# A minibinder against an Activator of Hsp90 ATPase homologue 1/2-like C-terminal domain-containing protein

Target sequence: MTINNNVYINQLKPTAKAAMLIRKPIDQVFEAFINPNITSKFWFTKSSDRLEVKKQITWTWEMYSFSAQINVQEIEKNKKILIEWDTYKIPTLVEWQFTSISSEETFVTITNTGFIGDGDEVIEQAISSTEGFTLVLAGAKAFLEHNIILNLISDRFPKK

Starting binder: RPAAPFGYMSRRALRIALREYIEEHGNDPRARRLLERLERSGGDPRVIREVQERFYDLMREAAR

This is the structural model for those sequences.
Amino acid sequence: MTINNNVYINQLKPTAKAAMLIRKPIDQVFEAFINPNITSKFWFTKSSDRLEVKKQITWTWEMYSFSAQINVQEIEKNKKILIEWDTYKIPTLVEWQFTSISSEETFVTITNTGFIGDGDEVIEQAISSTEGFTLVLAGAKAFLEHNIILNLISDRFPKK
Amino acid sequence: RPAAPFGYMSRRALRIALREYIEEHGNDPRARRLLERLERSGGDPRVIREVQERFYDLMREAAR
């Protein structure tokens, strides 16, 4: 039985993964992704509500005239957030995992799975999502550790 | 409605996004030309990436 590269790549299901050490207690880092008053300092600009299980929430990036619908699947305090977000009727899953490294250090991983498309399109989606979530985590680190708003999301595609 | 603030969009997702933009913005000829380029791309990833980047320019412009 021989599996060619295209079939093997599709079966592996490329995923996006970003990770960051944030030098703050896990309670604060976790809350930063639940509470839109904090999250809006480094990611989206508006949210209809806090993240809550079985709730549909709208995130808005005002600088891009864009909104996304978020279906919260699972929340484990200080441990895990799992959402489904819908992009033009093609939903994907986004999962945070939080690990306390010490009382003042939290390791955050974000994974995005469920990409659909031809092999090359799936890979490009995973690469781009990894870039996007890396910028999100970098902005979170700057804000939580240093109270600095970097505008990384807005600056990725600046106005001409 | 891209799920990430920016990210690669499949041809299918980008087609839907452009059609929605066109409906919401009075048949904007710039968006119509991007949709035409996408349909003629034959799946060329360089063309798809350029269409996607120009679409984000339109979305950012619309935000004012």

The target site combines aromatic residues (Trp43, Tyr64, Phe66, Tyr88, Phe157), an acidic patch (Asp118, Glu121, Glu124) and a tail ending in Lys159 and Lys160. The 64-residue binder meets it with an N-terminal loop and helices 1 and 3. Every structure and effect on binding described here comes from computation, not experiment. Each trial alters the best design so far, the current lead, and is compared with it.

## Helix 1 and the N-terminal loop

Trial 1, M9A+A17S, changes two binder residues that rest against target Tyr88. When it comes to this pair, predicted binding gets worse. The binder can no longer be placed reliably. Lost nonpolar contact with the ring is plausible, but either change could be responsible.

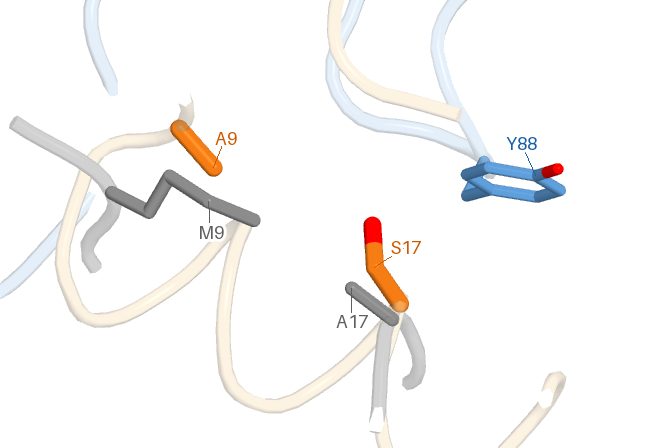
M9A+A17S beside target Tyr88, with old side chains gray, new ones orange and target residues blue. Only one of the repeated predictions is pictured each time, with dashes for its possible hydrogen bonds; the text follows the consensus of the predictions, so the two can differ.

Trial 2, R1M, replaces an arginine that only grazes target Thr87. In this variant, modelled recognition of the target is better, and it becomes the current lead. Met1 lies against target Phe66, whose ring probably suits a nonpolar neighbor. The gain comes despite lost contacts with target Tyr88, Ile153 and Ser154.

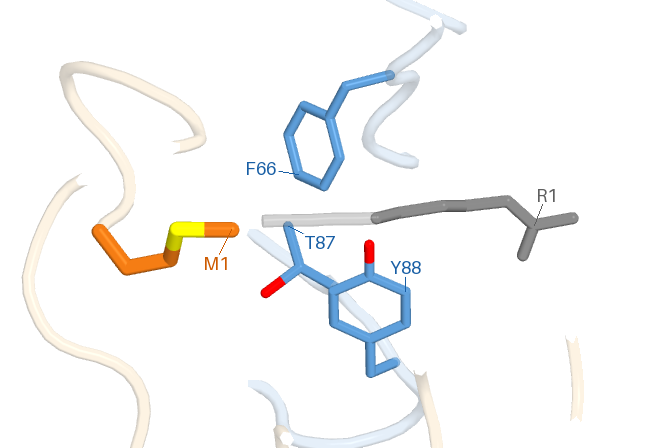
R1M near target Phe66, Thr87 and Tyr88, with the old binder laid onto the new pose.

Trial 3, A13L, enlarges an alanine in marginal contact with target Tyr88 and Ile90. The design ends up with far worse predicted binding. No dependable bound arrangement emerges, so I can only infer that leucine needs more room than this face of helix 1 offers.

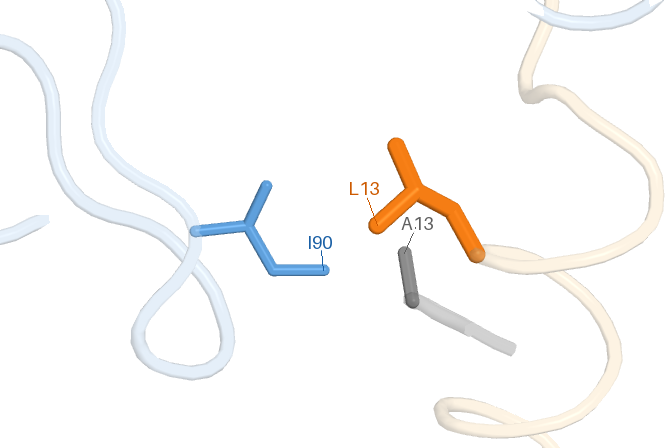
A13L beside target Ile90.

## Helix 3 and the loop's contacts

Trial 4 is M59V+A63Y. Binder Met59 touches target Ser65, Ala63 touches target Tyr64, and both make backbone hydrogen bonds to that serine. In silico, the pair should lower affinity sharply. The binder's position becomes uncertain; a branched valine in the helix or a bulky tyrosine could disturb the close approach those bonds need.

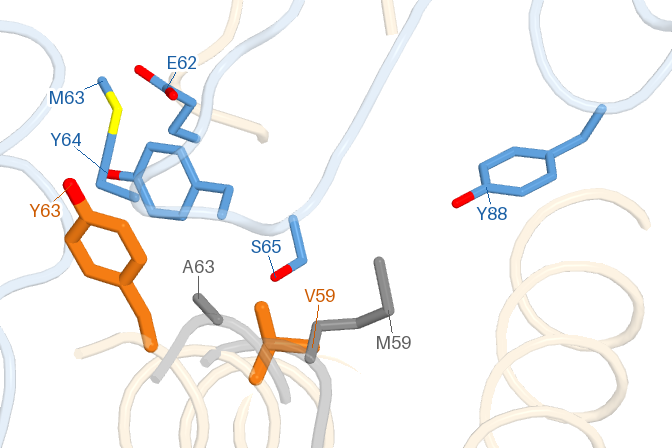
M59V+A63Y with target Glu62, Met63, Tyr64 and Ser65.

Trial 5 is A3F+R64Q. Binder Ala3 sits against target Gly132 and Phe133 and makes a backbone hydrogen bond to target Trp43, while binder Arg64 has no consistent partner. With both changes applied, binding is predicted to go up, and both are carried forward. Phe3 now meets target Phe157, and Gln64 touches and hydrogen-bonds to target Lys159. Either aromatic packing or the removal of a positive charge near that lysine could explain the gain.

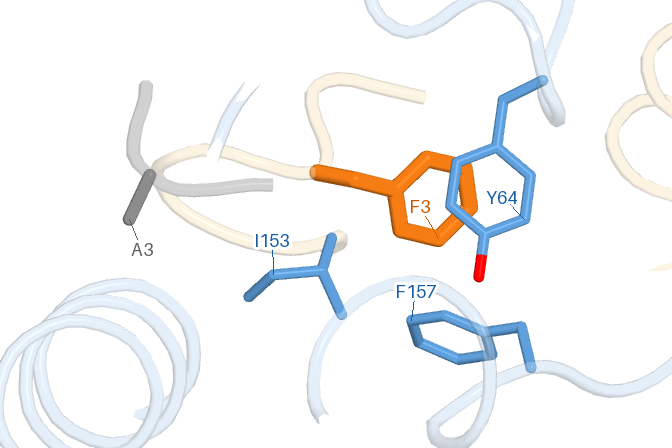
A3F near target Tyr64, Ile153 and Phe157, with the old binder laid onto the new pose.

Trial 6 is F3Y+A63P. Binder Phe3 contacts target Phe157, while Ala63 touches target Met63 and has its backbone bond to target Ser65. The computed call is that binding is down. Tyr3 only skims target Trp61, Ile153 and Phe157, and Pro63 loses the hydrogen bond. Proline lacks an amide hydrogen and fits helices poorly, though the added tyrosine hydroxyl may also matter.

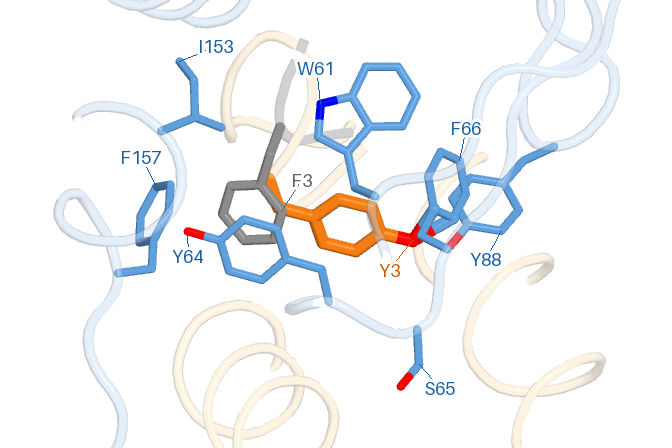
F3Y among target Trp61, Tyr64, Ile153 and Phe157.

## Around the acidic patch and Tyr88

Trial 7 is Y8R+A17L. Binder Tyr8 lies along target Glu121, Glu124 and Gln125, with a backbone hydrogen bond to target Ser128; Ala17 meets target Tyr88. For this pair, predicted binding gets much worse. With no trustworthy complex to inspect, losing the tyrosine's broad surface and crowding at position 17 both remain candidates.

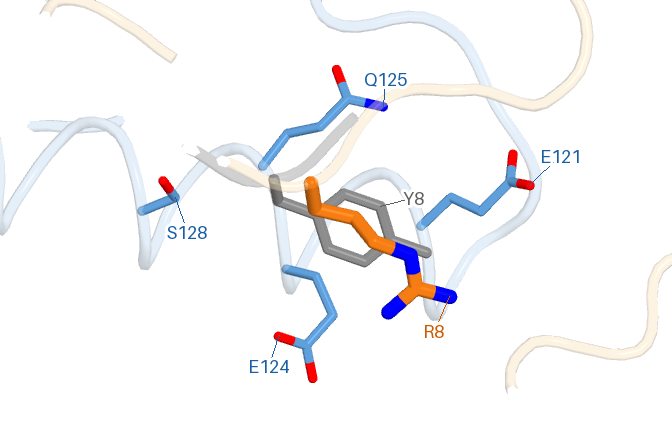
Y8R beside target Glu121, Glu124, Gln125 and Ser128.

Trial 8, F3A+Y8R, removes the rings that touch target Phe157 and the acidic patch. In this variant, modelled recognition is poorer. Ala3 regains its earlier contacts. Arg8 keeps the backbone bond and forms a salt bridge with target Glu124, but loses contact with target Glu121 and Gln125. Complementary charge may not make up for the tyrosine's packing.

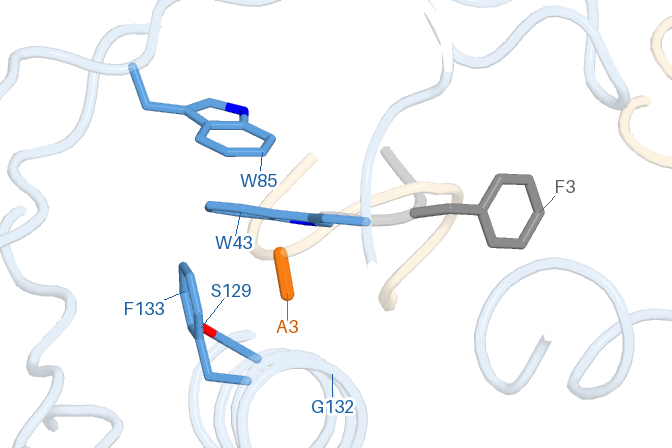
F3A near target Trp43, Gly132 and Phe133, with the old binder laid onto the new pose.

Trial 9, I48R+Y56M, changes two helix 3 residues with no lasting target contact in the current lead. The binder ends up binding better in the calculation, and this becomes the current lead. Arg48 just reaches target Glu121, Met56 brushes target Phe157, and binder Phe3 gains contact with target Arg156. Positive charge near the acidic patch may help, but such light contacts do not really explain the gain.

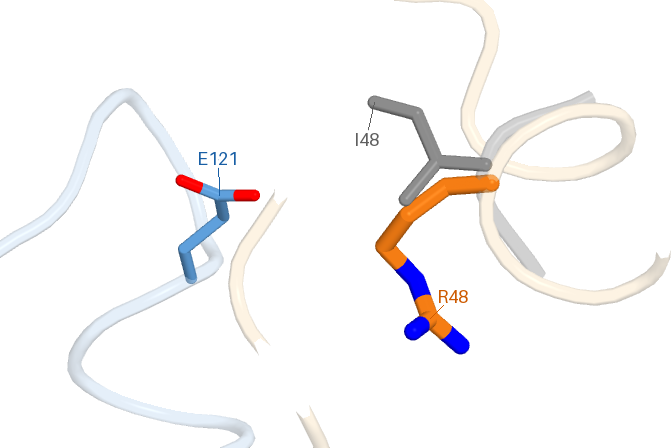
I48R beside target Glu121.

## The loop near Gly132 and Phe157

Trial 10 is F3V+Y8W. Binder Phe3 now contacts target Glu131, Gly132, Leu135, Arg156 and Phe157, while Tyr8 still lines the acidic patch. In silico, these changes should lower affinity substantially. Val3 touches only target Ile153, and Trp8 keeps target Glu124 and Ser128 but loses Glu121 and Gln125. Binder Arg48 gains salt bridges to both glutamates, apparently too little to offset the lost packing.

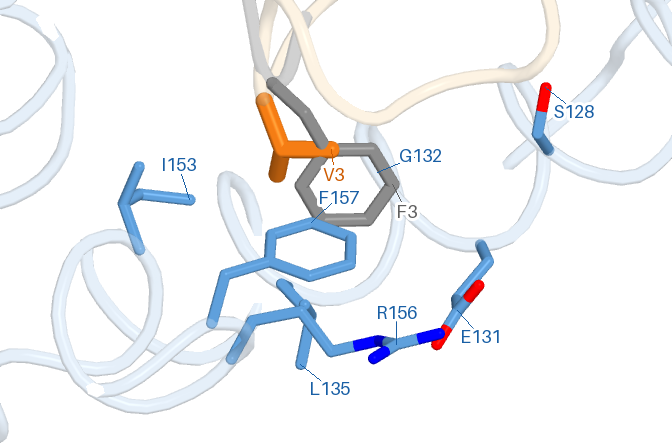
F3V among target Glu131, Gly132, Leu135, Ile153, Arg156 and Phe157.

Trial 11, F3I+A17L, changes the same phenylalanine and the alanine against target Tyr88. If both are applied, binding is expected to go far down. Ile3 retains only target Phe157. Leu17 reaches target Phe66 as well as Tyr88, but binder Arg12 and Ile16 lose target Ile116 and Ile90, respectively. I suspect the larger side chain displaces helix 1, though its effect is not isolated.

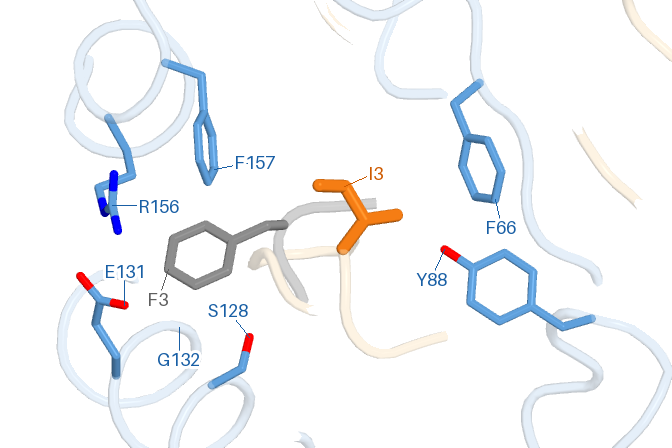
F3I with target Phe66, Tyr88, Gly132, Arg156 and Phe157.

Trial 12, F3A alone, removes that ring from between target Gly132 and Phe157. Here the computed call is that binding is flat, and the current lead keeps Phe3. Ala3 takes over binder Pro2's backbone bond to target Trp43 and its contacts with target Gly132 and Phe133. The loop seems to have two comparable seatings. This points toward R64Q in trial 5 and Y8R in trial 8, although the backgrounds differ.

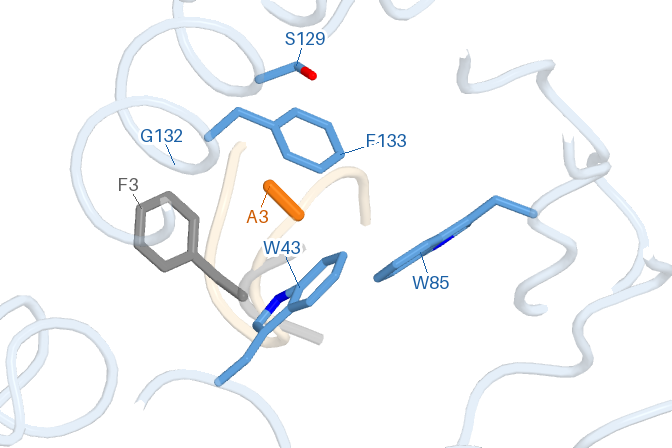
F3A near target Trp43, Trp85, Gly132 and Phe133, with the old binder laid onto the new pose.

Trial 13 is P2I+R11N. Binder Pro2 nestles among target Trp43, Ser129, Gly132 and Phe133, while Arg11 forms salt bridges with target Asp118 and Glu121. With this pair, predicted binding gets worse. Ile2 keeps only target Ser129, and Asn11 holds a backbone bond to target Glu121 but neither salt bridge. Either loss could account for the decline.

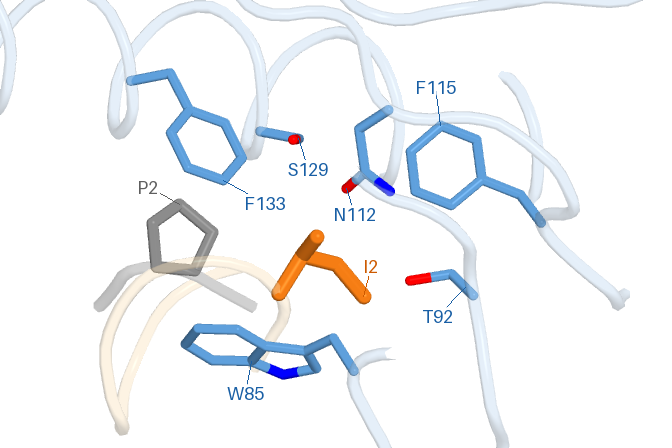
P2I near target Trp85, Ser129 and Phe133, with the old binder laid onto the new pose.

## The target's tail and the helix 1 face

Trial 14, R60F, replaces an arginine lying against target Lys159. In silico, this should leave affinity about the same, and the change is not kept. Phe60 preserves that contact and adds target Tyr64 and Phe157. The contacts do not explain why the extra aromatic packing earns nothing.

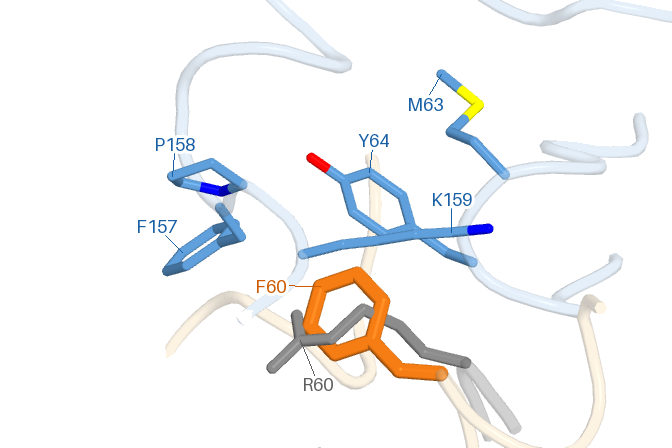
R60F beside target Tyr64, Phe157 and Lys159.

Trial 15 is S10Y+R11D. Binder Ser10 lightly contacts target Ile90, Ile116, Glu121 and Gln125, and Arg11 pairs with target Asp118 and Glu121. With both applied, binding is predicted to fall steeply. The binder finds no well-defined position. Aspartate would probably be repelled by the acidic patch, and tyrosine may not fit the serine's space.

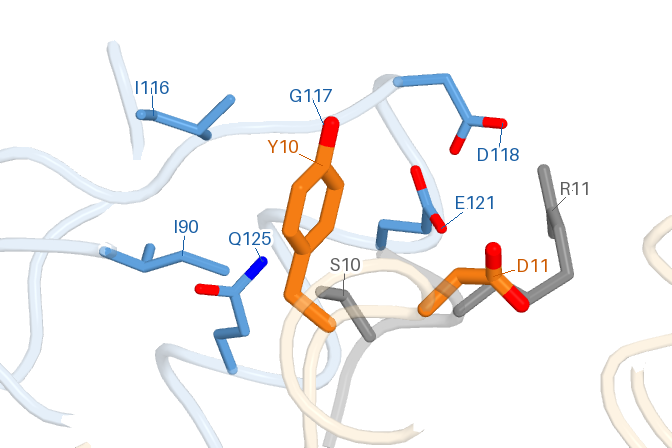
S10Y+R11D near target Ile90, Ile116, Asp118, Glu121 and Gln125.

Trial 16, Y8E+I16V, changes the tyrosine along the acidic patch and an isoleucine touching target Tyr88 and Ile90. The computed call is that binding is down. Glu8 keeps the backbone bond but puts negative charge beside target Glu124, and Val16 no longer reaches target Ile90. Repulsion and lost packing plausibly outweigh new salt bridges from binder Arg48 and Arg49.

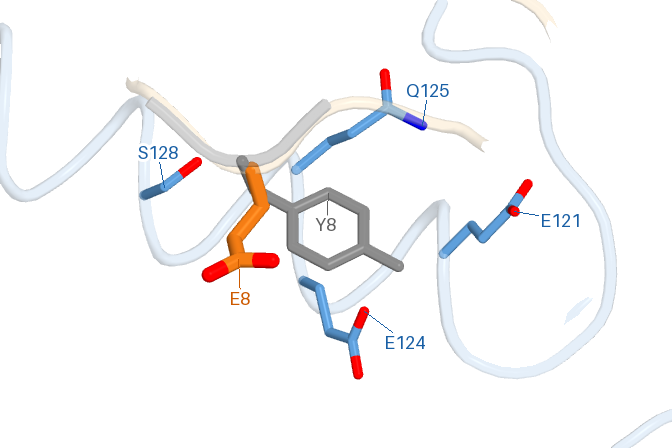
Y8E beside target Glu121, Glu124, Gln125 and Ser128.

Trial 17 is A17P+R54K. Binder Ala17 rests on target Tyr88, and Arg54 sits near the like charge of target Lys160. When it comes to this pair, predicted binding gets far worse. No reliable placement results. Proline within helix 1 is the likelier cause, since lysine conserves the charge at position 54, but neither change is tested alone.

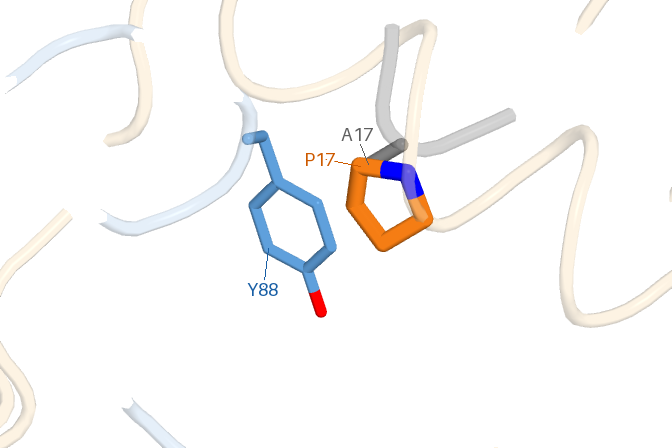
A17P beside target Tyr88.

## What the target wants

The best design comes from trial 9 and carries R1M+A3F+I48R+Y56M+R64Q. Its predicted binding is far better than the starting binder's, and its interface is modelled with confidence.

Final binder: MPFAPFGYMSRRALRIALREYIEEHGNDPRARRLLERLERSGGDPRVRREVQERFMDLMREAAQ

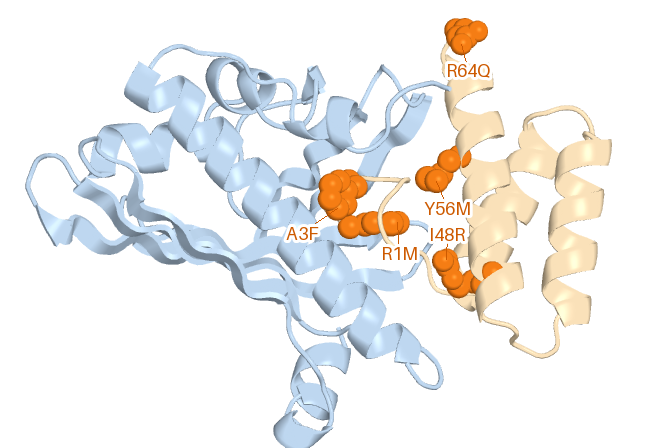
The final complex, with the target pale blue, the binder pale orange and side chains that differ from the start as orange spheres.

At the target's acidic patch, the predictions favor binder Tyr8 for broad packing and Arg11 for salt bridges. Around target Tyr88 and Ile90, they favor nonpolar Met9 and Ile16 on the binder, with small alanines at 13 and 17. In the loop, Pro2 fits against target Trp43, and position 3 accepts phenylalanine or alanine. Along helix 3, Met59 and Ala63 suit the target's Met63 to Phe66 stretch, Asp57 pairs with target Lys160, and position 60 tolerates arginine or phenylalanine. Methionine is preferred to arginine at position 1, while Arg48, Met56 and Gln64 are supported only as members of pairs.

The predictions argue against bulk at binder positions 10, 13, 17 and 63, proline in the contacting helices, and acidic side chains at 8 or 11. Of these, only the cost of leucine at 13 is isolated; the rest are inferred from paired changes.